# Designing a minibinder against a Bacteroidota START-like protein

The target is a START-like domain-containing protein from Bacteroidota, possibly just one domain of it.

Target sequence: MLKHFEFNTKLFFLRHYTLLKTVIMASISTSRTKLELEYALRSSPNILYQYISNPSGLQNWFADHVGVKNGENYKFKWDDGTEMDALLVKAVTSKYVRFKIVDAVDTDEFLEFRIQQDAITLDIDLIITEFVNSGDEESAASIWDAAVDSLRFTIGA

Starting minibinder: GPIAVLESDARDGDGRVVSRITTTVNPDLTARFDETNFDPVPDATLARFRAYARRAYEIFVAVMRAQ

Here is the predicted structure of the unmutated complex.
């Protein structure tokens, strides 16, 4: 059984604030938070960029099927029937790609794959940033861990 | 004295509470955070849990100030 951590909060008022309890608990459970994950990989910025910046590269590890229209309108599909539409909003060769998720809750939310290389050790990190419901951070991290393990297998790192 | 307590729990895959942060909120909306770790938790998970508890407190404060 894969180990997952879930977070939750209970609120106890010490005075008569019963109506506010419902509002506060709903606000906590629906709030969106940034999840930023860092993965050490044995690769180079140029090679890793090929796996984050185009349909065939992403199809190796991120999604089961990846299509693109007009160079920017991505559709990701998984074999369980899950789909995600995304707009490629920025790409910087060997540095990062950023997607805006269609139908995202907040217009400031994004999915980003960022490559960082330590200037001294030359170690490579893949930094993944997305937005999730508060409390779902660890479930999301477990899903990304599995996807990145597939990436590591593909690139030999 | 305190006006509210937020009890945030981190649970493992078996549903067991492995860490708890108790946030005790004062009438001026300042707070004290008390962390109890019942089982070992990966450092990254604990960091995310602390951030989660902080966000829950910030949401509490935002709602209270809007009233």
């Amino acid at each position: 059984m894969l180990k997952h951590f879930e977070f939750n909060t209970k609120l106890f008022f010490l005075r008569h604030y019963t109506l506010l309890k419902t509002v506060i608990m709903a606000s906590i459970s629906t709030s969106r938070t940034k999840l930023e994950l860092e993965y050490a990989l044995r690769s180079s910025p140029n090679i890793l960029y090929q796996y984050i910046s185009n349909p065939s590269g992403l199809q190796n590890w991120f999604a089961d099927h990846v299509g693109v229209k007009n160079g920017e309108n991505y559709k990701f599909k998984w074999d369980d029937g899950t789909e995600m539409d995304a707009l490629l909003v920025k790409a910087v060769t060997s540095k990062y790609v950023r997607f805006k998720i269609v139908d995202a809750v907040d217009t400031d939310e994004f999915l980003e794959f960022r490559i960082q290389q330590d200037a001294i050790t030359l170690d490579i990190d893949l930094i993944i940033t997305e937005f999730v419901n508060s409390g779902d951070e660890e479930s999301a991290a477990s899903i990304w861990d599995a996807a990145v393990d597939s990436l590591r297998f593909t690139i030999g790192a | 004295g305190p006006i509210a307590v937020l009890e945030s729990d981190a649970r493992d895959g078996d549903g067991r509470v492995v860490s708890r942060i108790t946030t005790t909120v004062n009438p001026d909306l300042t707070a004290r955070f008390d962390e109890t770790n019942f089982d070992p938790v990966p450092d990254a998970t604990l960091a995310r849990f602390r951030a989660y508890a902080r966000r829950a407190y910030e949401i509490f404060v935002a709602v209270m100030r809007a009233q």

Every structure here is computed, and every effect on binding is a judgment from the modelled interface, not a measurement.

## 1. What does F49M+Y52N do to the binder's helix?

Computed binding goes down sharply, so the starting sequence remains the working design. Binder Phe49 rests against target Phe7, while Tyr52 touches target Phe7, Asn8, Ser134 and Gly135 and hydrogen-bonds to Thr9. The variant cannot be placed reliably. Losing both rings probably removes much of this packing, though their effects cannot be separated here.

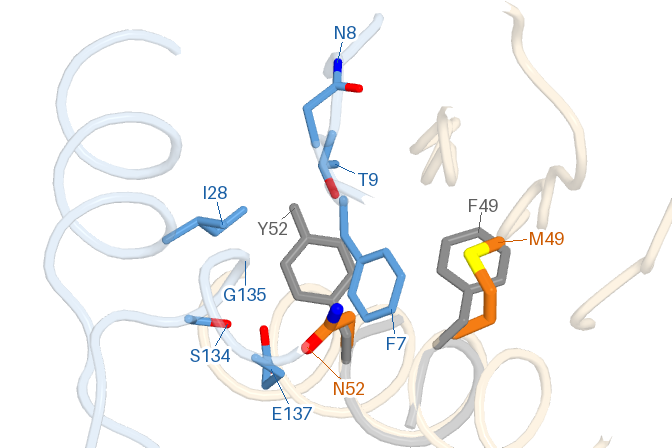
F49M+Y52N laid onto the earlier pose near target Phe7 and Thr9, with old side chains gray, new ones orange and target residues blue. Only one of the repeated predictions is pictured each time, with dashes for its possible hydrogen bonds; a bond that most other predictions lack is treated as absent in the text.

## 2. Does S8N matter in the binder's first strand?

Predicted affinity holds about steady, and the replacement is not kept. Binder Ser8 hydrogen-bonds to target Thr9, and asparagine, also small and polar, does the same.

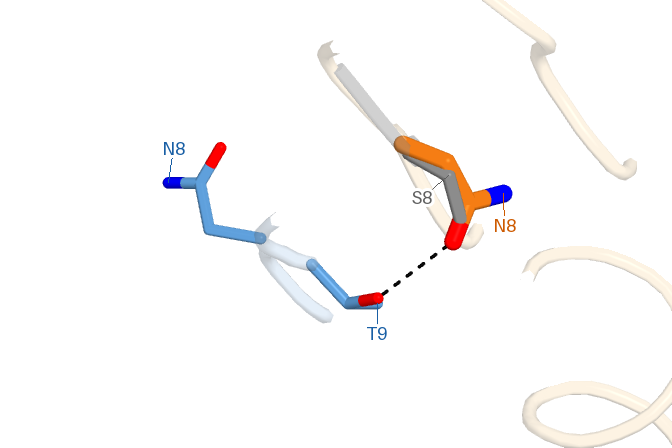
S8N beside target Asn8 and Thr9.

## 3. What about V5I, earlier in that strand?

The prediction is essentially unchanged, and valine stays. Binder residue 5 pairs with target Phe12 through a backbone hydrogen bond, which either of these strand-friendly residues can supply.

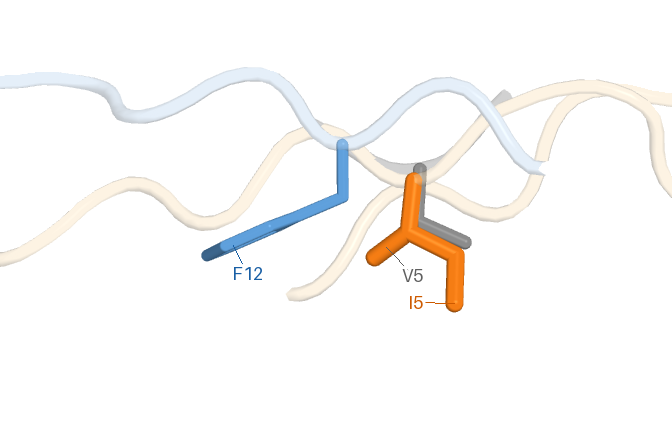
V5I beside target Phe12.

## 4. How does D9K+R55L fare?

It comes out behind in the prediction and is dropped. Binder Asp9 pairs with the backbone of target Asn8, while Arg55, in the helix, hydrogen-bonds to target Thr33 and forms a salt bridge with Glu137. No dependable pose emerges. Leucine cannot supply arginine's polar contacts, but the charge reversal at position 9 may also contribute.

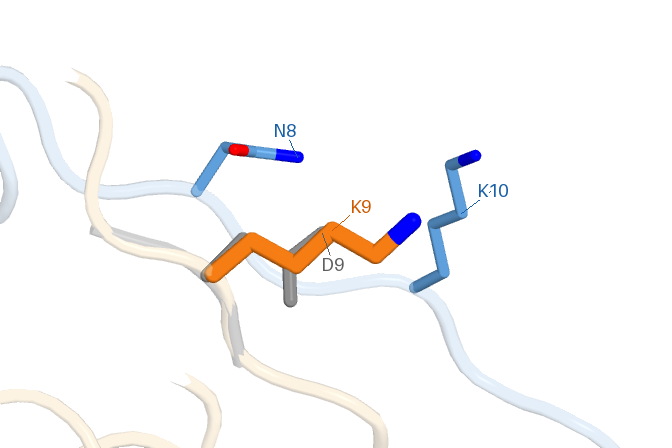
D9K laid onto the earlier pose near target Asn8 and Lys10.

## 5. What happens when R48D reverses a charge?

This replacement is expected to reduce affinity, so arginine stays. From the binder's helix, Arg48 lies against target Phe7 and forms a salt bridge with Glu138. The variant's placement is uncertain, but a short, negative aspartate plausibly loses both contacts and is repelled by this acidic stretch of the target.

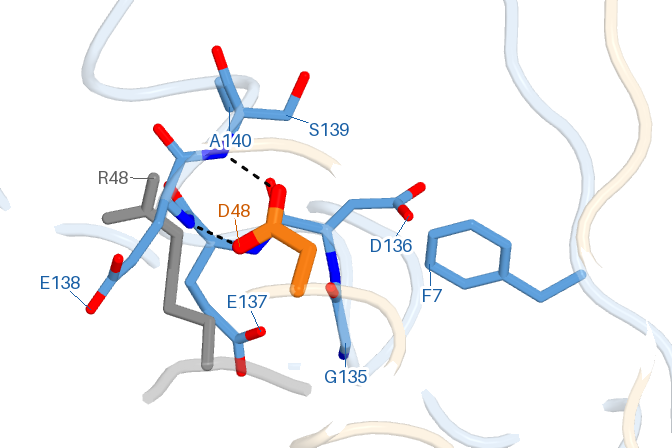
R48D near target Phe7, Asp136, Glu137 and Glu138.

## 6. What is the effect of R48P+F60Y?

Predicted affinity falls steeply, and neither replacement is kept. With no trustworthy pose, the reasons are inferred. Proline gives up the salt bridge to target Glu138 and tends to disrupt helices. Binder Phe60 nestles among target Leu11, Phe13 and Ile24, an oily patch where tyrosine's hydroxyl may find no partner.

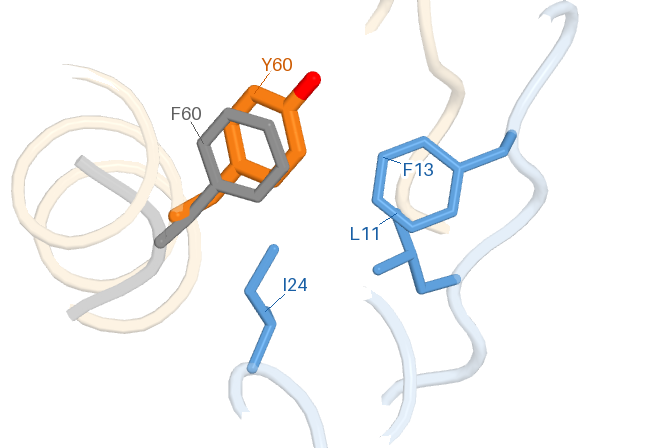
F60Y near target Leu11, Phe13 and Ile24.

## 7. What does R11Q change at the end of the first strand?

Computed binding stays about level, and the working design stands. Binder Arg11 pairs with the backbone of target Glu6 and hydrogen-bonds to Asn8, but sits near the like charge of Lys10. Glutamine keeps the backbone pairing while shedding both the Asn8 bond and the repulsion, changes that may cancel.

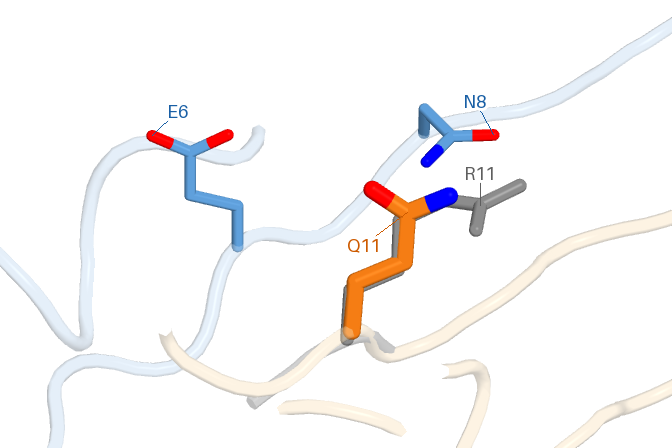
R11Q beside target Glu6 and Asn8.

## 8. How does Y52E play out?

The variant comes out far behind in the prediction and is discarded. It has no reliable pose, but this time binder Tyr52 is the only residue changed. Its ring against target Phe7 and its hydrogen bonds to Thr9 look like an anchor that a flexible, charged glutamate cannot reproduce.

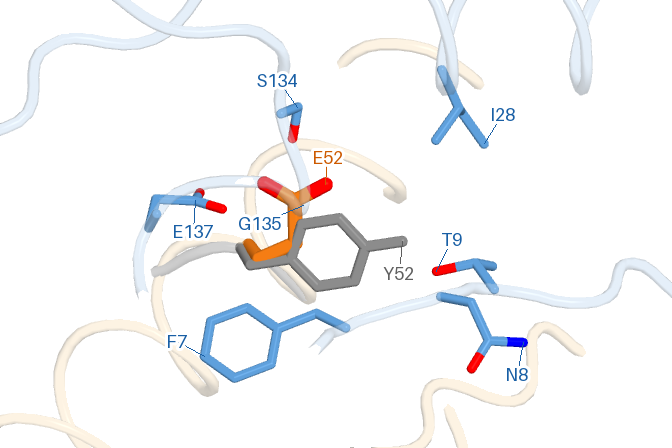
Y52E laid onto the earlier pose near target Phe7, Thr9 and Glu137.

## 9. What follows from R48Q+A56G?

Computed binding goes down, and the pair is set aside. Neutral glutamine cannot form a salt bridge with target Glu138. Glycine removes the methyl group that binder Ala56 holds against target Ile28, and it may loosen the helix. Either could matter, and the pose is too uncertain to say more.

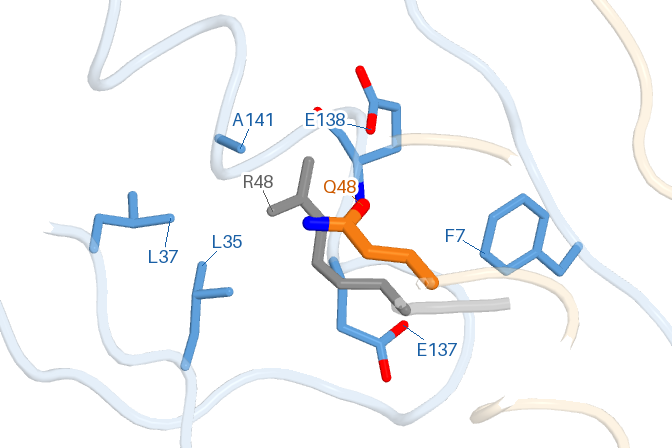
R48Q near target Phe7, Glu137 and Glu138.

## 10. Where does E7V+Y52H land?

Predicted affinity falls, so the working design is unchanged. Binder Glu7 pairs with the backbone of target Lys10 and leans against Phe12. Histidine keeps a ring at position 52, but may be too short to match tyrosine's bonds to target Thr9. The variant is not placed convincingly, and either replacement could be responsible.

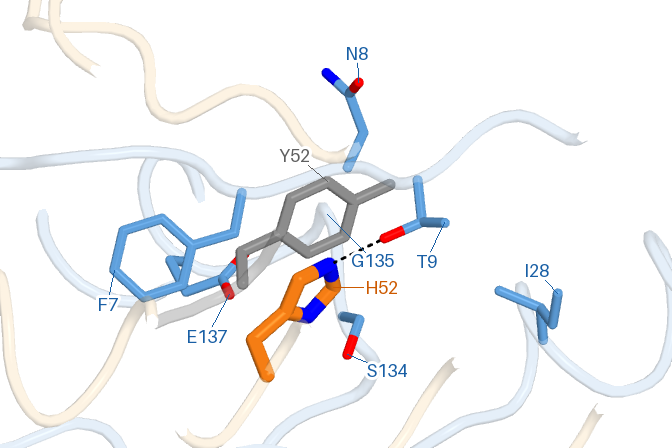
Y52H near target Phe7, Asn8 and Thr9.

## 11. What does V5I+A56M bring?

The pair is expected to enhance affinity and becomes the working design. Binder Ile5 keeps the backbone bond to target Phe12. In the helix, Ala56 reaches only target Ile28, whereas the longer, flexible Met56 also meets Thr9. Since V5I alone made little difference, methionine filling spare room is the likely cause.

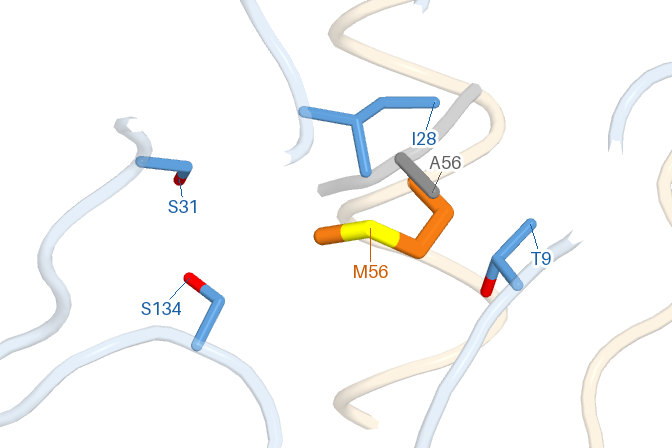
A56M among target Thr9, Ile28, Ser31 and Ser134.

## 12. How does the strand respond to A4F+E7W?

Computed binding drops a long way, and both replacements are rejected. Binder Ala4 lies against target Phe13, and Glu7 against Phe12. Large rings might crowd these neighbors and disturb the strand pairing, but without a credible pose that remains a guess.

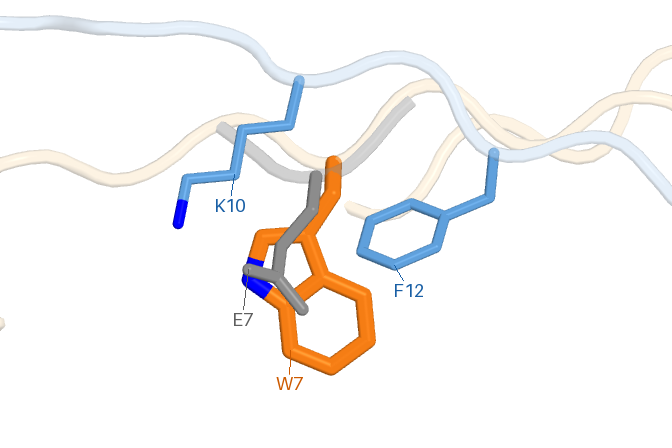
E7W near target Lys10 and Phe12.

## 13. And E7M on its own?

Predicted affinity falls sharply, so binder Glu7 stays. The variant lacks a dependable pose, and the old contacts do not explain the loss, since methionine could in principle keep them. Every variant at this position removes a negative charge near target Lys10, which may matter, although no salt bridge is modelled there.

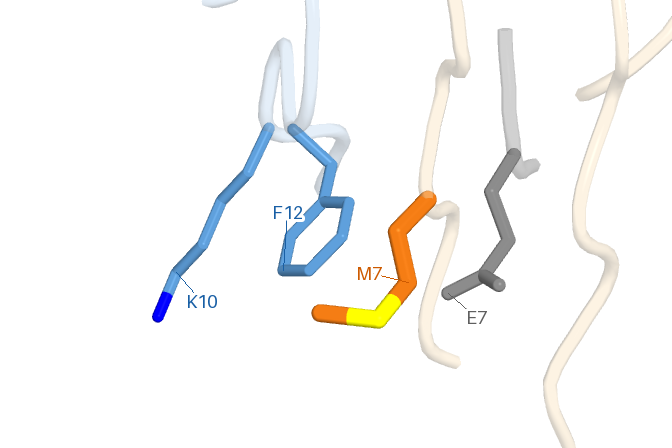
E7M near target Lys10 and Phe12.

## 14. What comes of D9E+F49R?

It finishes roughly even in the prediction and is not adopted. Binder Glu9 keeps the backbone bond to target Asn8. Arg49 touches target Phe7, as phenylalanine did, and adds a salt bridge to Glu138. Meanwhile, binder Pro42 and Thr45 lose contact with target Phe5, and Thr45 with Phe7, perhaps offsetting that gain. A ring at position 49 thus appears dispensable.

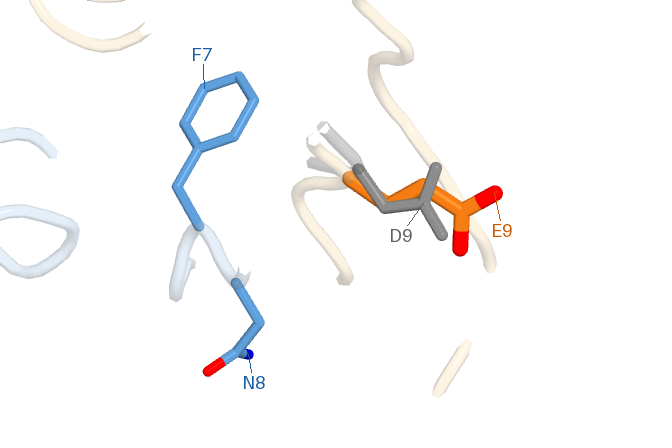
D9E beside target Phe7 and Asn8.

## 15. How does S8N+A10I compare?

Computed binding goes up, and both replacements enter the working design. Binder Asn8 preserves the hydrogen bond to target Thr9. Ala10 touches only target Phe7, but Ile10, larger and well suited to a strand, reaches Phe5 too. S8N was neutral in an earlier design, so the added hydrophobic packing probably accounts for the gain.

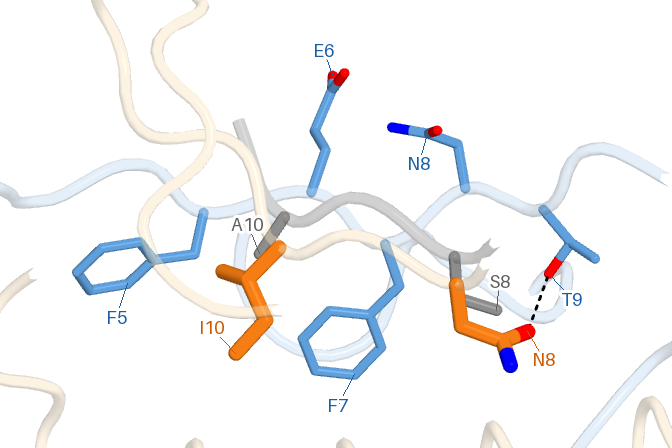
S8N+A10I along the target stretch from Phe5 to Thr9.

## 16. What does T45Y do near the start of the helix?

It is expected to reduce affinity greatly, and threonine stays. Binder Thr45 fits against target Phe5, Phe7 and Glu138 and hydrogen-bonds to that glutamate. Tyrosine still touches Phe5 and Glu138 and reaches out to bond with target Asp145, but loses the Phe7 contact and the Glu138 hydrogen bond. The distant new bond seems a poor trade for that close fit.

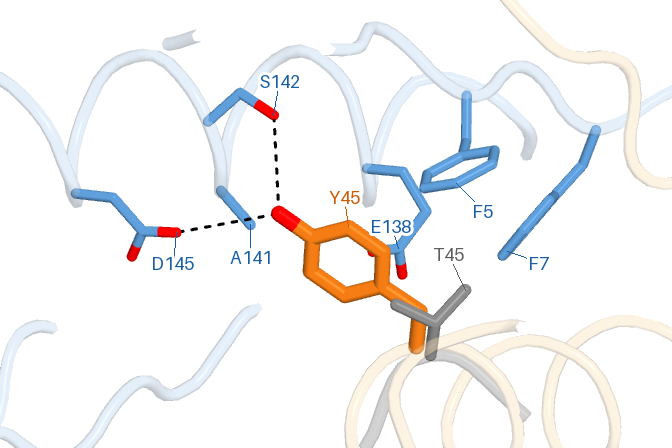
T45Y among target Phe5, Phe7, Glu138 and Asp145.

## 17. What is the result of P2L+R48V?

The pair falls far behind in the prediction and is not kept. Binder Pro2 only grazes target Leu14, whereas valine at position 48 forfeits the salt bridge to target Glu138 and is a weak helix former. The pose is unresolved and P2L is untested alone, but the result fits the other losses on replacing Arg48.

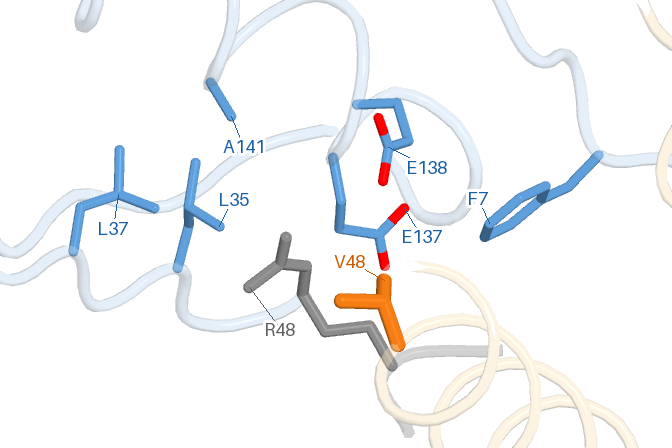
R48V near target Phe7, Glu137 and Glu138.

## 18. What difference does R11L make?

Predicted affinity rises, and the replacement joins the working design. By now, binder Arg11 has no hydrogen bond to target Asn8 but is still near Lys10. Leucine keeps the backbone pairing with target Glu6, removes the like charge and rests against Asn8. Nearby, binder Val41 gains contact with target Phe5 as Thr45 loses it. Glutamine also removed the charge without a gain, so leucine's packing may be part of the benefit.

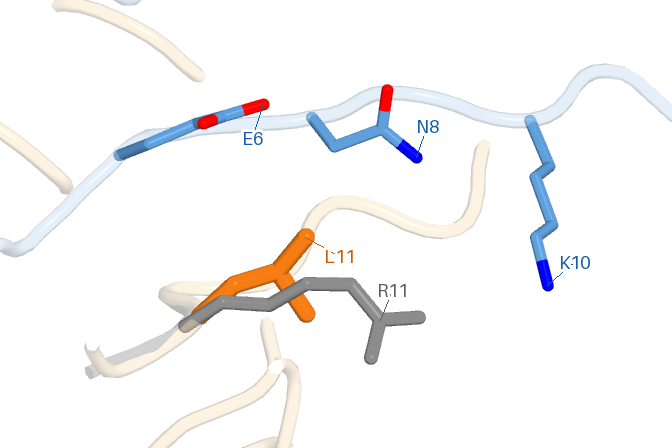
R11L beside target Glu6, Asn8 and Lys10.

## 19. How does L6S+L11K turn out?

Computed binding goes down steeply, and neither replacement is taken up. Binder Leu6 fits against target Thr9 and Leu11, which the small, polar serine only brushes. At binder position 11, lysine keeps the backbone bond to target Glu6 but loses the packing against Asn8 and restores a positive charge. Both probably contribute, in unknown proportions.

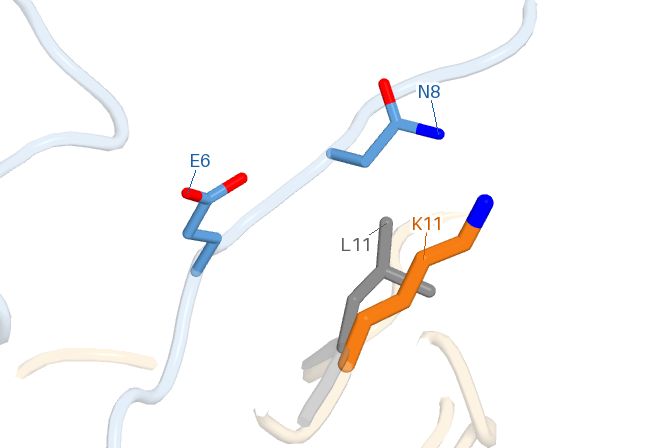
L11K beside target Glu6 and Asn8.

## Which design comes out on top?

The best is the design from variant 18, carrying V5I+S8N+A10I+R11L+A56M. It is far ahead of the start in predicted binding, and its interface is modelled with confidence.

Final sequence: GPIAILENDILDGDGRVVSRITTTVNPDLTARFDETNFDPVPDATLARFRAYARRMYEIFVAVMRAQ

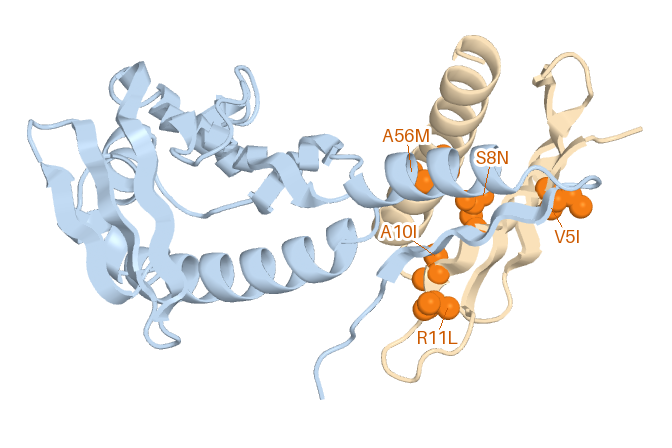
The final complex, with the target pale blue, the binder pale orange and side chains that differ from the start as orange spheres.

## What does this target want from a binder?

The predictions favor a binder strand that pairs, backbone to backbone, with the target stretch from His4 to Leu14. Along the binder strand, they favor hydrophobic side chains: Leu6 against target Thr9 and Leu11, Ile10 against Phe5 and Phe7, and leucine at 11 rather than a positive charge near target Lys10. Binder Glu7 is best retained, though the reason is unclear, while positions 5 and 8 accept similar residues.

On the binder's helix, they favor compact Thr45 and positive Arg48 beside target Phe7 and Glu138, Tyr52 between Phe7 and Thr9, and a long, nonpolar Met56 reaching Thr9 and Ile28. Binder Arg55, paired with target Glu137, and Phe60, in the hydrophobic patch around Phe13, also look worth keeping, although each was changed only alongside another residue.

The clearest things to avoid, according to the predictions, are an acid at binder position 48 or 52, a bulky tyrosine at 45 and methionine in place of Glu7.